Biochemist: The target is a bacterial two-component system response regulator, with this sequence: MSAKEKTILIVDDELEVSELFSEMLTLVGFQVRSSHHYQHAIESINTSPPDGIVLDVMMPETSGLEVLNFVRKHPIYRDIPVVIVSSKGFPVDIDNGVKAGANIYLTKPVSFPDLTRAVQNALQASR

The starting minibinder is: VRFFFPRDPRRLFRTRADRRRFFRELLRELRRFRRAIDRAGATPRDLRDLRSYIDYLAYYAMSF

Computed backbone of the complex, before any changes:
């Protein structure tokens, strides 16, 4: 981590899960913002680019992967680390996430050490 | 700092809405303890207890 705190954006339409992930990441020193819809997530990224994104692809239809596609196609944001956390754990789902450019794919339920380690590793590897 | 760990949320609450409502109460308790520890200082045991409670909540969320 740098000398300043890193900011993680959580994109997940389940408020309770988003709050839990926020507590996990806050406990290890991250600043955390949340978005529960695709459009809000895009606005949040444009307003203040996060250092990393935790993304649930199970949002309405394709909205989760659309956030990832936006990030990866953007000339400024394309290298922001993305950790997918999803109930979809079939090999095709994981493959789709990785092919779309996710750095790490986690299947729910996600423990505290697994989430925090995944985010920390993604931030380190992105450089 | 002590946390209540309900045994099985599906045995206690049959609907998703009730399980989500109780989950929100557990999150409030977690936040209360975290803030209290932040202001008073945390032992390594306090941090281990918080981490265990958080992991239980991740398990609980599977019942939604």
């Amino acid at each position: 981590m740098s000398a300043k705190e890193k900011t993680i954006l959580i994109v997940d339409d389940e408020l309770e899960v988003s709050e839990l992930f926020s507590e996990m990441l806050t406990l290890v020193g991250f600043q955390v913002r949340s978005s529960h819809h695709y459009q809000h997530a895009i606005e949040s990224i444009n307003t203040s680019p996060p250092d990393g994104i935790v993304l649930d692809v199970m949002m309405p239809e394709t909205s989760g992967l659309e956030v990832l596609n936006f990030v990866r196609k953007h000339p400024i944001y394309r290298d922001i680390p993305v950790v997918i956390v999803s109930s979809k754990g079939f090999p095709v789902d994981i493959d789709n996430g990785v092919k779309a450019g996710a750095n790490i794919y986690l299947t729910k339920p996600v423990s505290f050490p697994d989430l925090t380690r995944a985010v920390q590793n993604a931030l380190q590897a992105s450089r | 700092v002590r946390f209540f760990f309900p045994r099985d949320p599906r045995r206690l609450f049959r609907t998703r809405a009730d399980r989500r409502r109780f989950f929100r109460e557990l999150l409030r308790e977690l936040r209360r303890f975290r803030r209290a520890i932040d202001r008073a200082g945390a032992t390594p045991r306090d941090l281990r207890d918080l981490r265990s409670y958080i992991d239980y909540l991740a398990y609980y969320a599977m019942s939604f």

Every structure we discuss, and every gain, loss or tie in binding, is a computational estimate rather than a measurement.

Biochemist: The first step combines F23W, R51H and F64L. Is this variant worse at binding than the starting design?

Structural biologist: No, they're predicted to be comparable, so the starting design remains the parent. Trp23, in the binder's first helix, keeps phenylalanine's contacts with target Glu16 and Leu20 and adds a hydrogen bond to Glu19. His51 still meets target Phe112, and the terminal Leu64 still meets Glu16. However, binder Arg20 and Arg24 lose salt bridges to target Glu14 and Glu16 respectively, while binder Arg31 gains one to Glu23. The gains and losses may cancel.

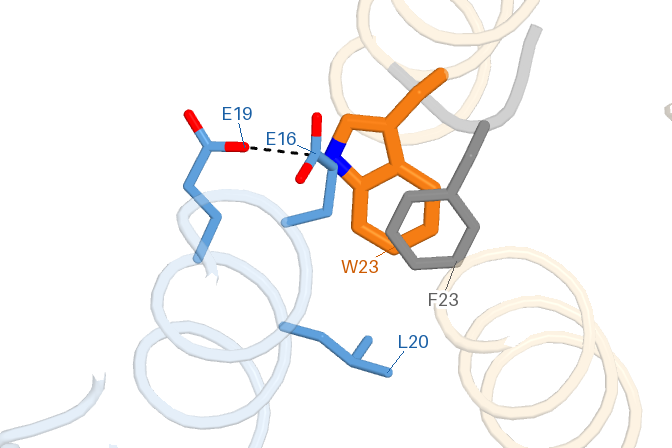
F23W is shown with target Glu16, Glu19 and Leu20, with the old side chain in gray, the new one in orange and the target residues in blue. Here and below, any dashes link polar atoms that lie close in one sampled model; the text goes by what most predictions agree on, which may be fewer bonds.

Biochemist: Does Y59I, in the second helix, leave binding unchanged?

Structural biologist: No, predicted binding goes up, and this becomes the parent. Neither tyrosine nor isoleucine holds a steady contact with the target here, but binder Asp55, a turn away, now rests against target Ser111. The smaller side chain may let this helix settle more closely.

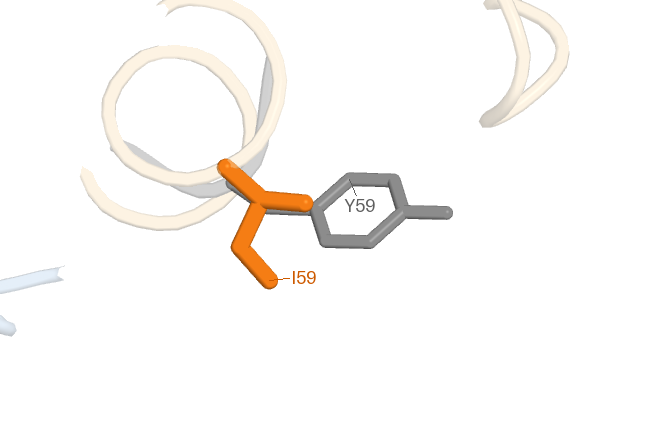
Y59I is shown, with no target residue near enough to draw.

Biochemist: Consider D55S. Does it raise, lower or preserve binding?

Structural biologist: It lowers predicted binding sharply, so the parent stays. Besides touching target Ser111, Asp55 hydrogen-bonds to the backbone of Phe112. A carboxylate suits the exposed backbone amides at the start of a helix, and the shorter, neutral serine may be a poor substitute. The variant has no reliable docked arrangement, so I can't say which contacts survive.

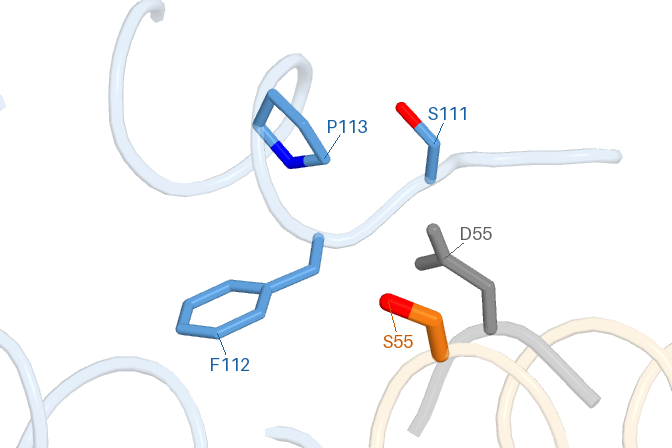
D55S is shown with target Ser111, Phe112 and Pro113.

Biochemist: Is S63L, at the end of the second helix, likely to be harmful?

Structural biologist: Yes, it's predicted to be harmful, and it is dropped. Neither serine nor leucine makes a lasting contact with the target, so the contacts don't explain the loss.

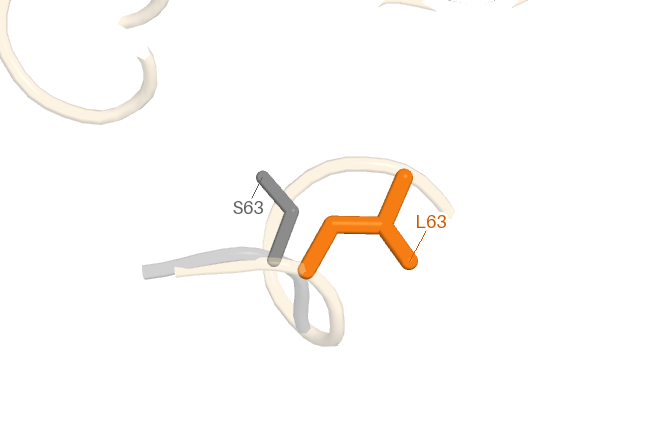
S63L is shown, with no target residue within drawing range.

Biochemist: Is the F23M variant worse at binding than the parent?

Structural biologist: Yes, far worse in the prediction, and we keep the parent. Binder Phe23 lies against target Glu16 and Leu20, while the methionine variant can't be placed with confidence. A broad, rigid ring may cover that patch better than a flexible chain.

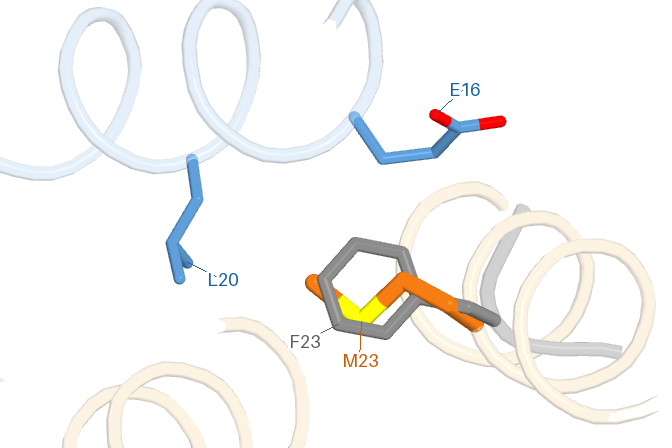
F23M is shown with target Glu16 and Leu20.

Biochemist: Do R20N, L30Y and R31E, all in the first helix, leave binding unchanged?

Structural biologist: No, computed binding falls steeply, and all three are discarded. In the parent, Arg20 forms salt bridges with target Glu14 and Glu16, Arg31 forms one with Glu19, and Leu30 touches Glu23. No trustworthy pose emerges for the variant. Removing one positive charge and reversing another opposite this acidic face is a plausible cause, though the tyrosine could contribute.

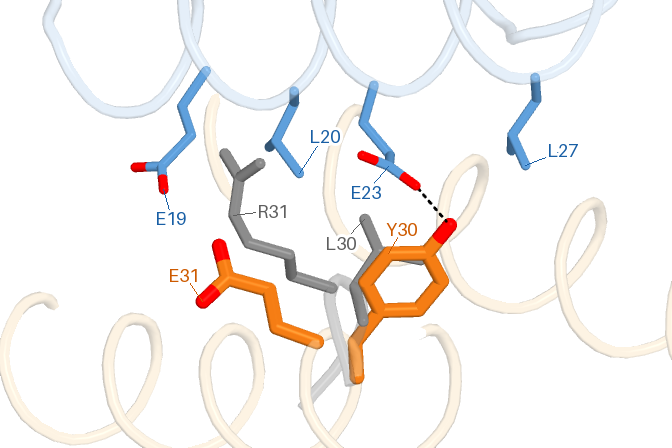
L30Y and R31E are shown with target Glu19, Leu20, Glu23 and Leu27.

Biochemist: Consider R10E, D38E and I54F together. Do they raise, lower or preserve binding?

Structural biologist: They raise it in the prediction, giving a new parent. In the second helix, Ile54 touched target Met24 and Phe112; phenylalanine keeps both and also reaches Leu20 and Glu23. Meanwhile, binder Leu30 loses touch with Glu23. Position 10, in a loop, and position 38, in the first helix, have no stable contacts before or after. Better filling of a largely hydrophobic patch is my inference, but I54F isn't isolated.

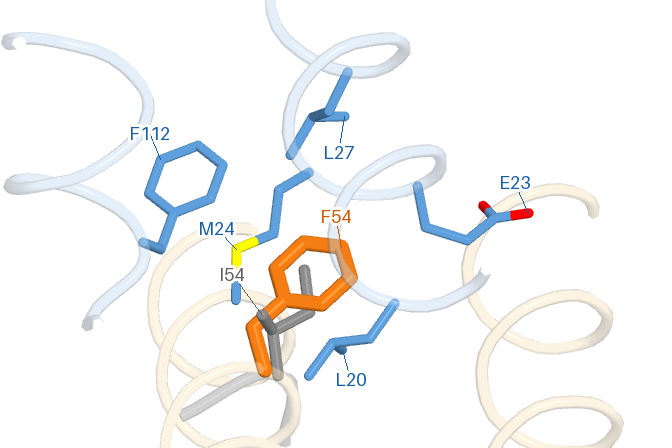
I54F is shown with target Leu20, Glu23, Met24, Leu27 and Phe112.

Biochemist: Is the combination of R31V, F54Y and L57A likely to be harmful?

Structural biologist: Yes, the predicted loss is large, so the parent stands. Val31 still touches target Glu23 but can't form the salt bridges that arginine makes with Glu19 and Glu23 in this parent. Tyr54 keeps the ring's contacts and adds target Leu27, yet brings a hydroxyl into greasy surroundings. Ala57 still meets target Leu20, with much less surface than leucine offers. Any of these could be costly.

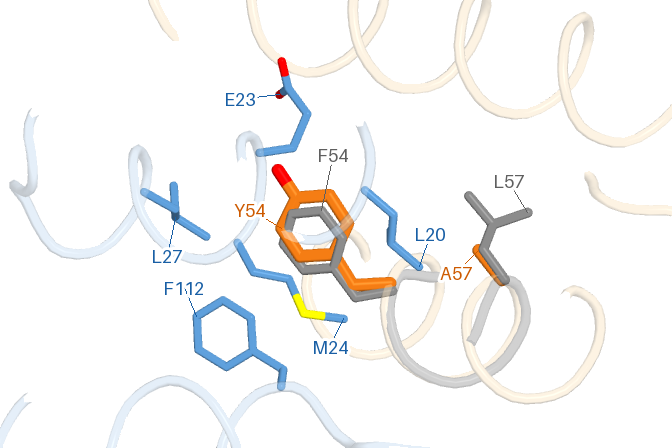
F54Y and L57A are shown with target Leu20, Glu23, Met24, Leu27 and Phe112.

Biochemist: Is a variant with R20H, R24H and I59E worse at binding than the parent?

Structural biologist: Yes, it's modelled as worse and is set aside. Both histidines hydrogen-bond to target Glu16, but the arginines' salt bridges to Glu14 and Glu16 are gone. Histidine is shorter and mostly neutral, so it probably suits these acids less. Binder Ile59 touches target Pro109 in this parent, and glutamate does too, though it is a less natural partner for that nonpolar ring.

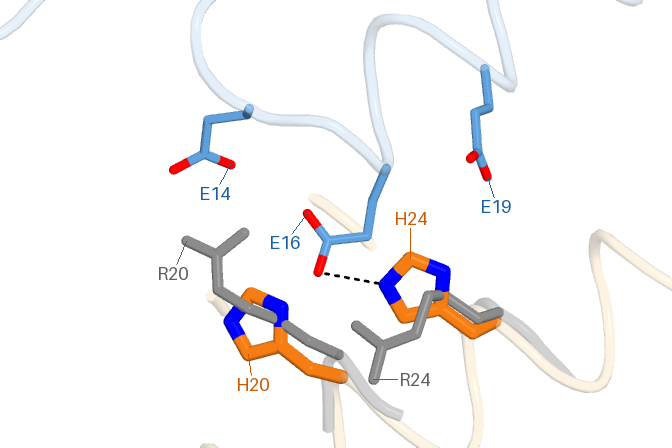
R20H and R24H are shown with target Glu14, Glu16 and Glu19.

Biochemist: Do D55S, A61S and M62E, all in the second helix, leave binding unchanged?

Structural biologist: No, predicted binding goes down, and the parent is retained. Ser55 keeps the contact with target Ser111 and the hydrogen bond to the Phe112 backbone. Ser61 only grazes target Val17, as alanine did, and Glu62 lies against target Lys108 and Pro109, as methionine did. With the same partners throughout, the contacts offer no explanation, although the earlier result for D55S alone makes it a suspect.

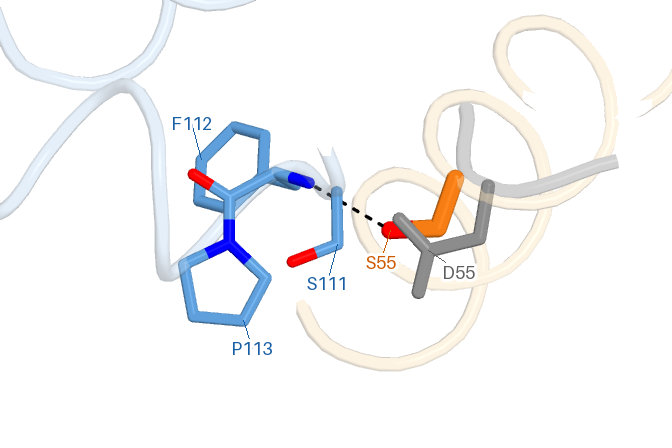
D55S is shown beside target Ser111, Phe112 and Pro113.

Biochemist: Consider D55W, L57E and M62I. Do they raise, lower or preserve binding?

Structural biologist: They lower it greatly in the prediction, and none is kept. The variant finds no convincing placement. Tryptophan puts a bulky ring where aspartate bonded to the target's Phe112 backbone, glutamate puts a charge where leucine met target Leu20, and isoleucine replaces the methionine on Lys108 and Pro109. The first two look chemically mismatched, but I can't divide the blame.

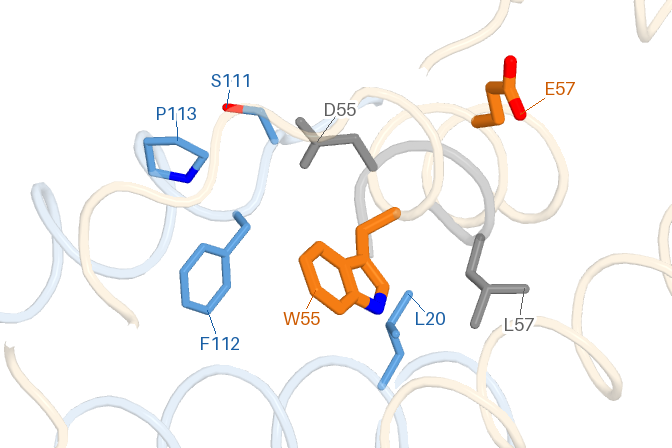
D55W and L57E are shown with target Leu20, Ser111, Phe112 and Pro113.

Biochemist: Are R2K, L30A and M62E together likely to be harmful?

Structural biologist: No, they're predicted to be beneficial, and this is the new parent. Position 2, in the opening loop, and position 30 have no persistent target contact before or after, though binder Arg34 now reaches target Thr26. Glu62 keeps methionine's contacts with target Lys108 and Pro109. A negative charge near that lysine could help, but no salt bridge is modelled, and the other mutations may share the credit.

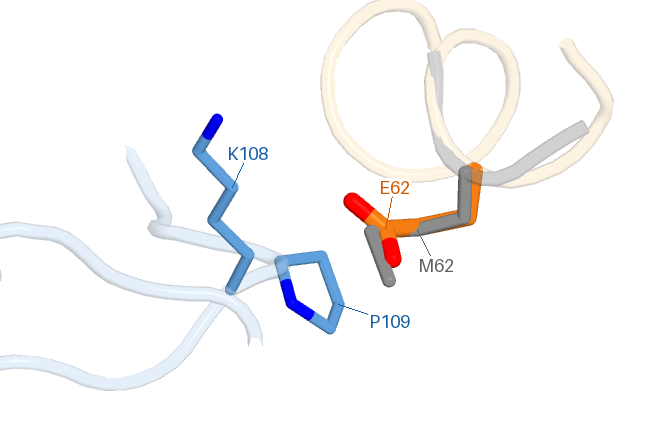
M62E is shown with target Lys108 and Pro109.

Biochemist: Is the D55R variant worse at binding than the parent?

Structural biologist: Yes, the prediction is much worse, so we stay with the parent. Arginine loses both the Ser111 contact and the Phe112 backbone bond on the target, and binder Ile59 comes away from Pro109. A long, positive hydrogen-bond donor seems ill suited to a site that takes a compact acceptor.

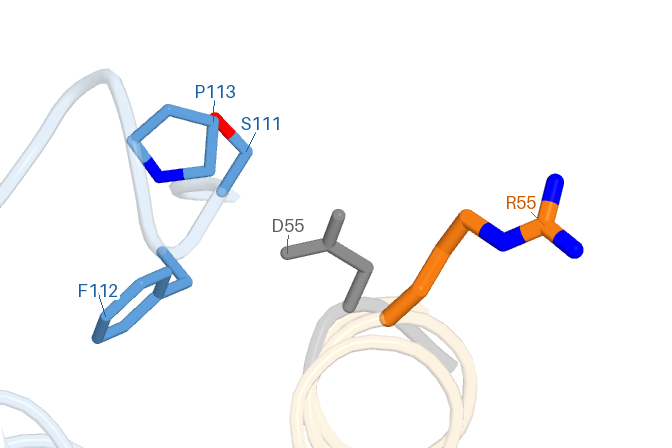
D55R is shown with target Ser111, Phe112 and Pro113.

Biochemist: Do F23M, A36E and D55S leave binding unchanged?

Structural biologist: No, modelled binding drops a long way, and the variant is rejected. Met23 still meets target Glu16 and Leu20, Ser55 keeps aspartate's partners, and position 36, in the first helix, stays clear of the target. Binder Leu27 even gains a contact with Glu16. Nothing there accounts for the drop, but F23M and D55S have each been unfavorable alone.

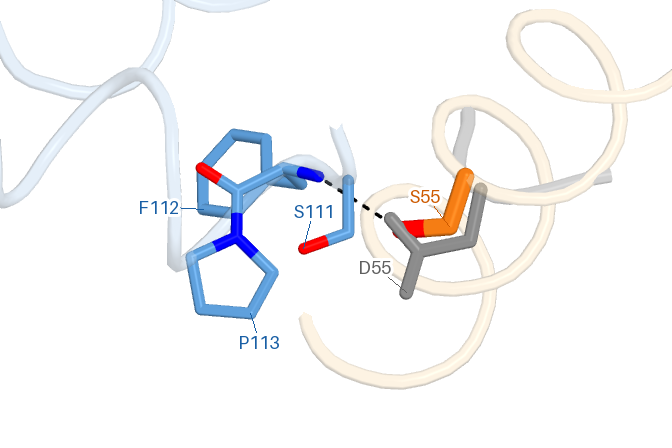
D55S is shown next to target Ser111, Phe112 and Pro113.

Biochemist: Consider F23M alone on the current parent. Does it raise, lower or preserve binding?

Structural biologist: It lowers predicted binding, so Phe23 stays. Methionine reaches the same target residues, Glu16 and Leu20, but the packing around it shifts: binder Leu27 picks up Glu16, and binder Phe54 loses the contact it has with target Leu27 in this parent. The ring at 23 may therefore help position its neighbors too.

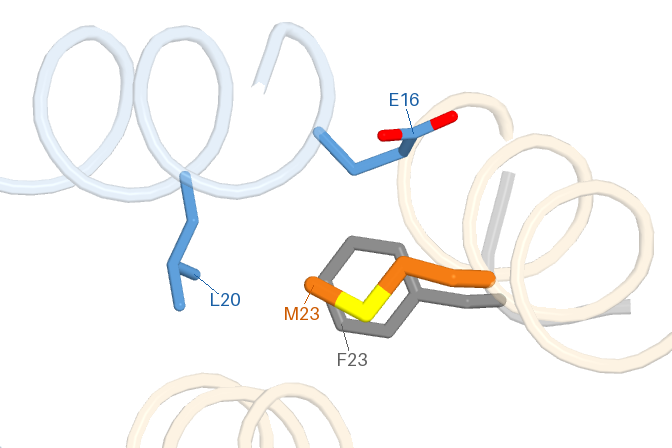
F23M is shown beside target Glu16 and Leu20.

Biochemist: Is E62H likely to be harmful?

Structural biologist: Yes, it's predicted to be very harmful and isn't adopted. Histidine keeps the contact with target Pro109 but loses Lys108. Both glutamate and methionine reach that lysine, so a flexible, unbranched side chain may matter here, perhaps helped by negative charge.

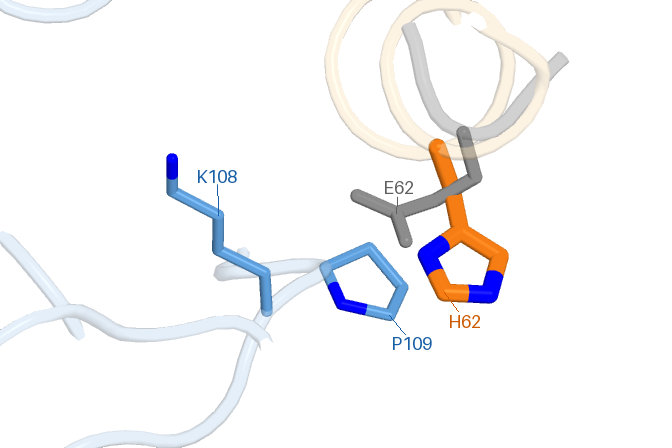
E62H is shown with target Lys108 and Pro109.

Biochemist: Is a variant with F23M, D55S and S63L worse at binding than the parent?

Structural biologist: Yes, far worse as computed, and the parent holds. Met23 and Ser55 retain their predecessors' partners, Leu63 has no steady one, and binder Leu27 again touches target Glu16. The contacts reveal little, but each mutation has been unfavorable by itself. Touching the same residues apparently doesn't ensure an equally good fit.

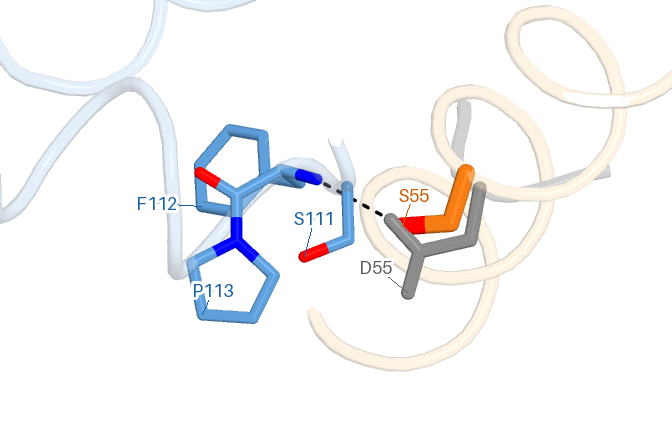
D55S is shown against target Ser111, Phe112 and Pro113.

Biochemist: Do R16K, F23M and R39A, all in the first helix, leave binding unchanged?

Structural biologist: No, predicted binding goes down, and the parent is kept. Binder positions 16 and 39 make no regular target contact in either form. Met23 stays on target Glu16 and Leu20, with binder Leu27 again gaining Glu16. The outcome resembles F23M alone, so the missing ring may be enough to explain it.

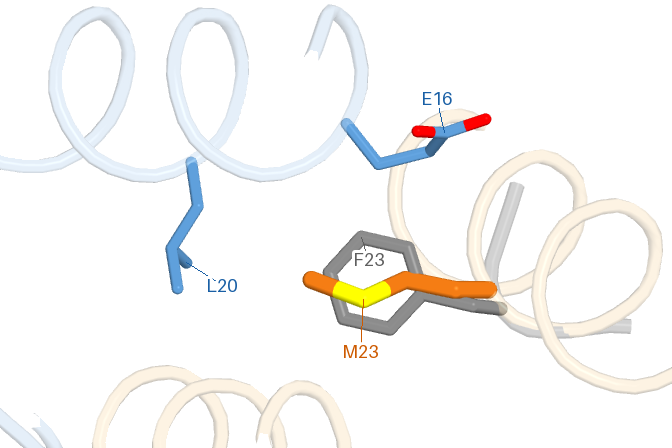
F23M is shown next to target Glu16 and Leu20.

Biochemist: Which design comes out best overall?

Structural biologist: The one carrying Y59I, then R10E, D38E and I54F, then R2K, L30A and M62E. It is predicted to bind far better than the start, with a confidently modelled interface. Its sequence is: VKFFFPRDPERLFRTRADRRRFFRELLREARRFRRAIERAGATPRDLRDLRSYFDYLAIYAESF

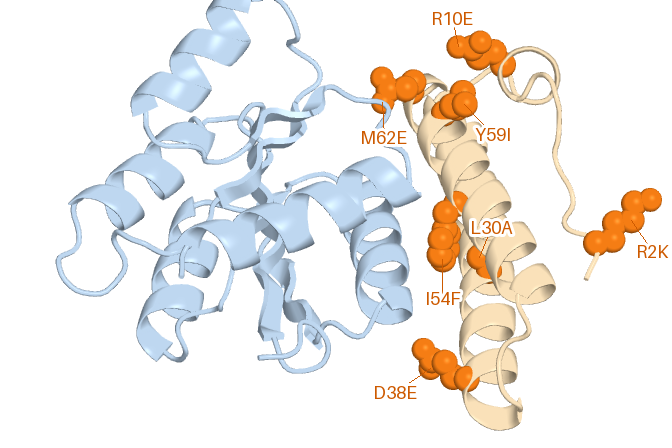
The whole final complex is shown with the target in pale blue, the binder in pale orange and the side chains that differ from the start as orange spheres.

Biochemist: What does this target want from a binder?

Structural biologist: The predictions favor positive charge along its acidic face and hydrophobic packing beside it. Binder arginines at 20, 24, 31 and 34 pair with target Glu14, Glu16, Glu19 and Glu23, although Arg34 is never varied. Binder position 23 favors an aromatic ring over target Leu20, flanked by leucines at 27 and 57. Phenylalanine at 54 spans target Leu20, Met24, Leu27 and Phe112.

Further along the second helix, they favor aspartate at 55 for the target's Phe112 backbone, isoleucine at 59 beside Pro109, and glutamate at 62 against Lys108 and Pro109.

Single mutations argue against methionine at 23, serine or arginine at 55, histidine at 62 and leucine at 63. Less directly, the combined mutations argue against giving up the arginines' salt bridges, or putting a small or charged side chain at 57.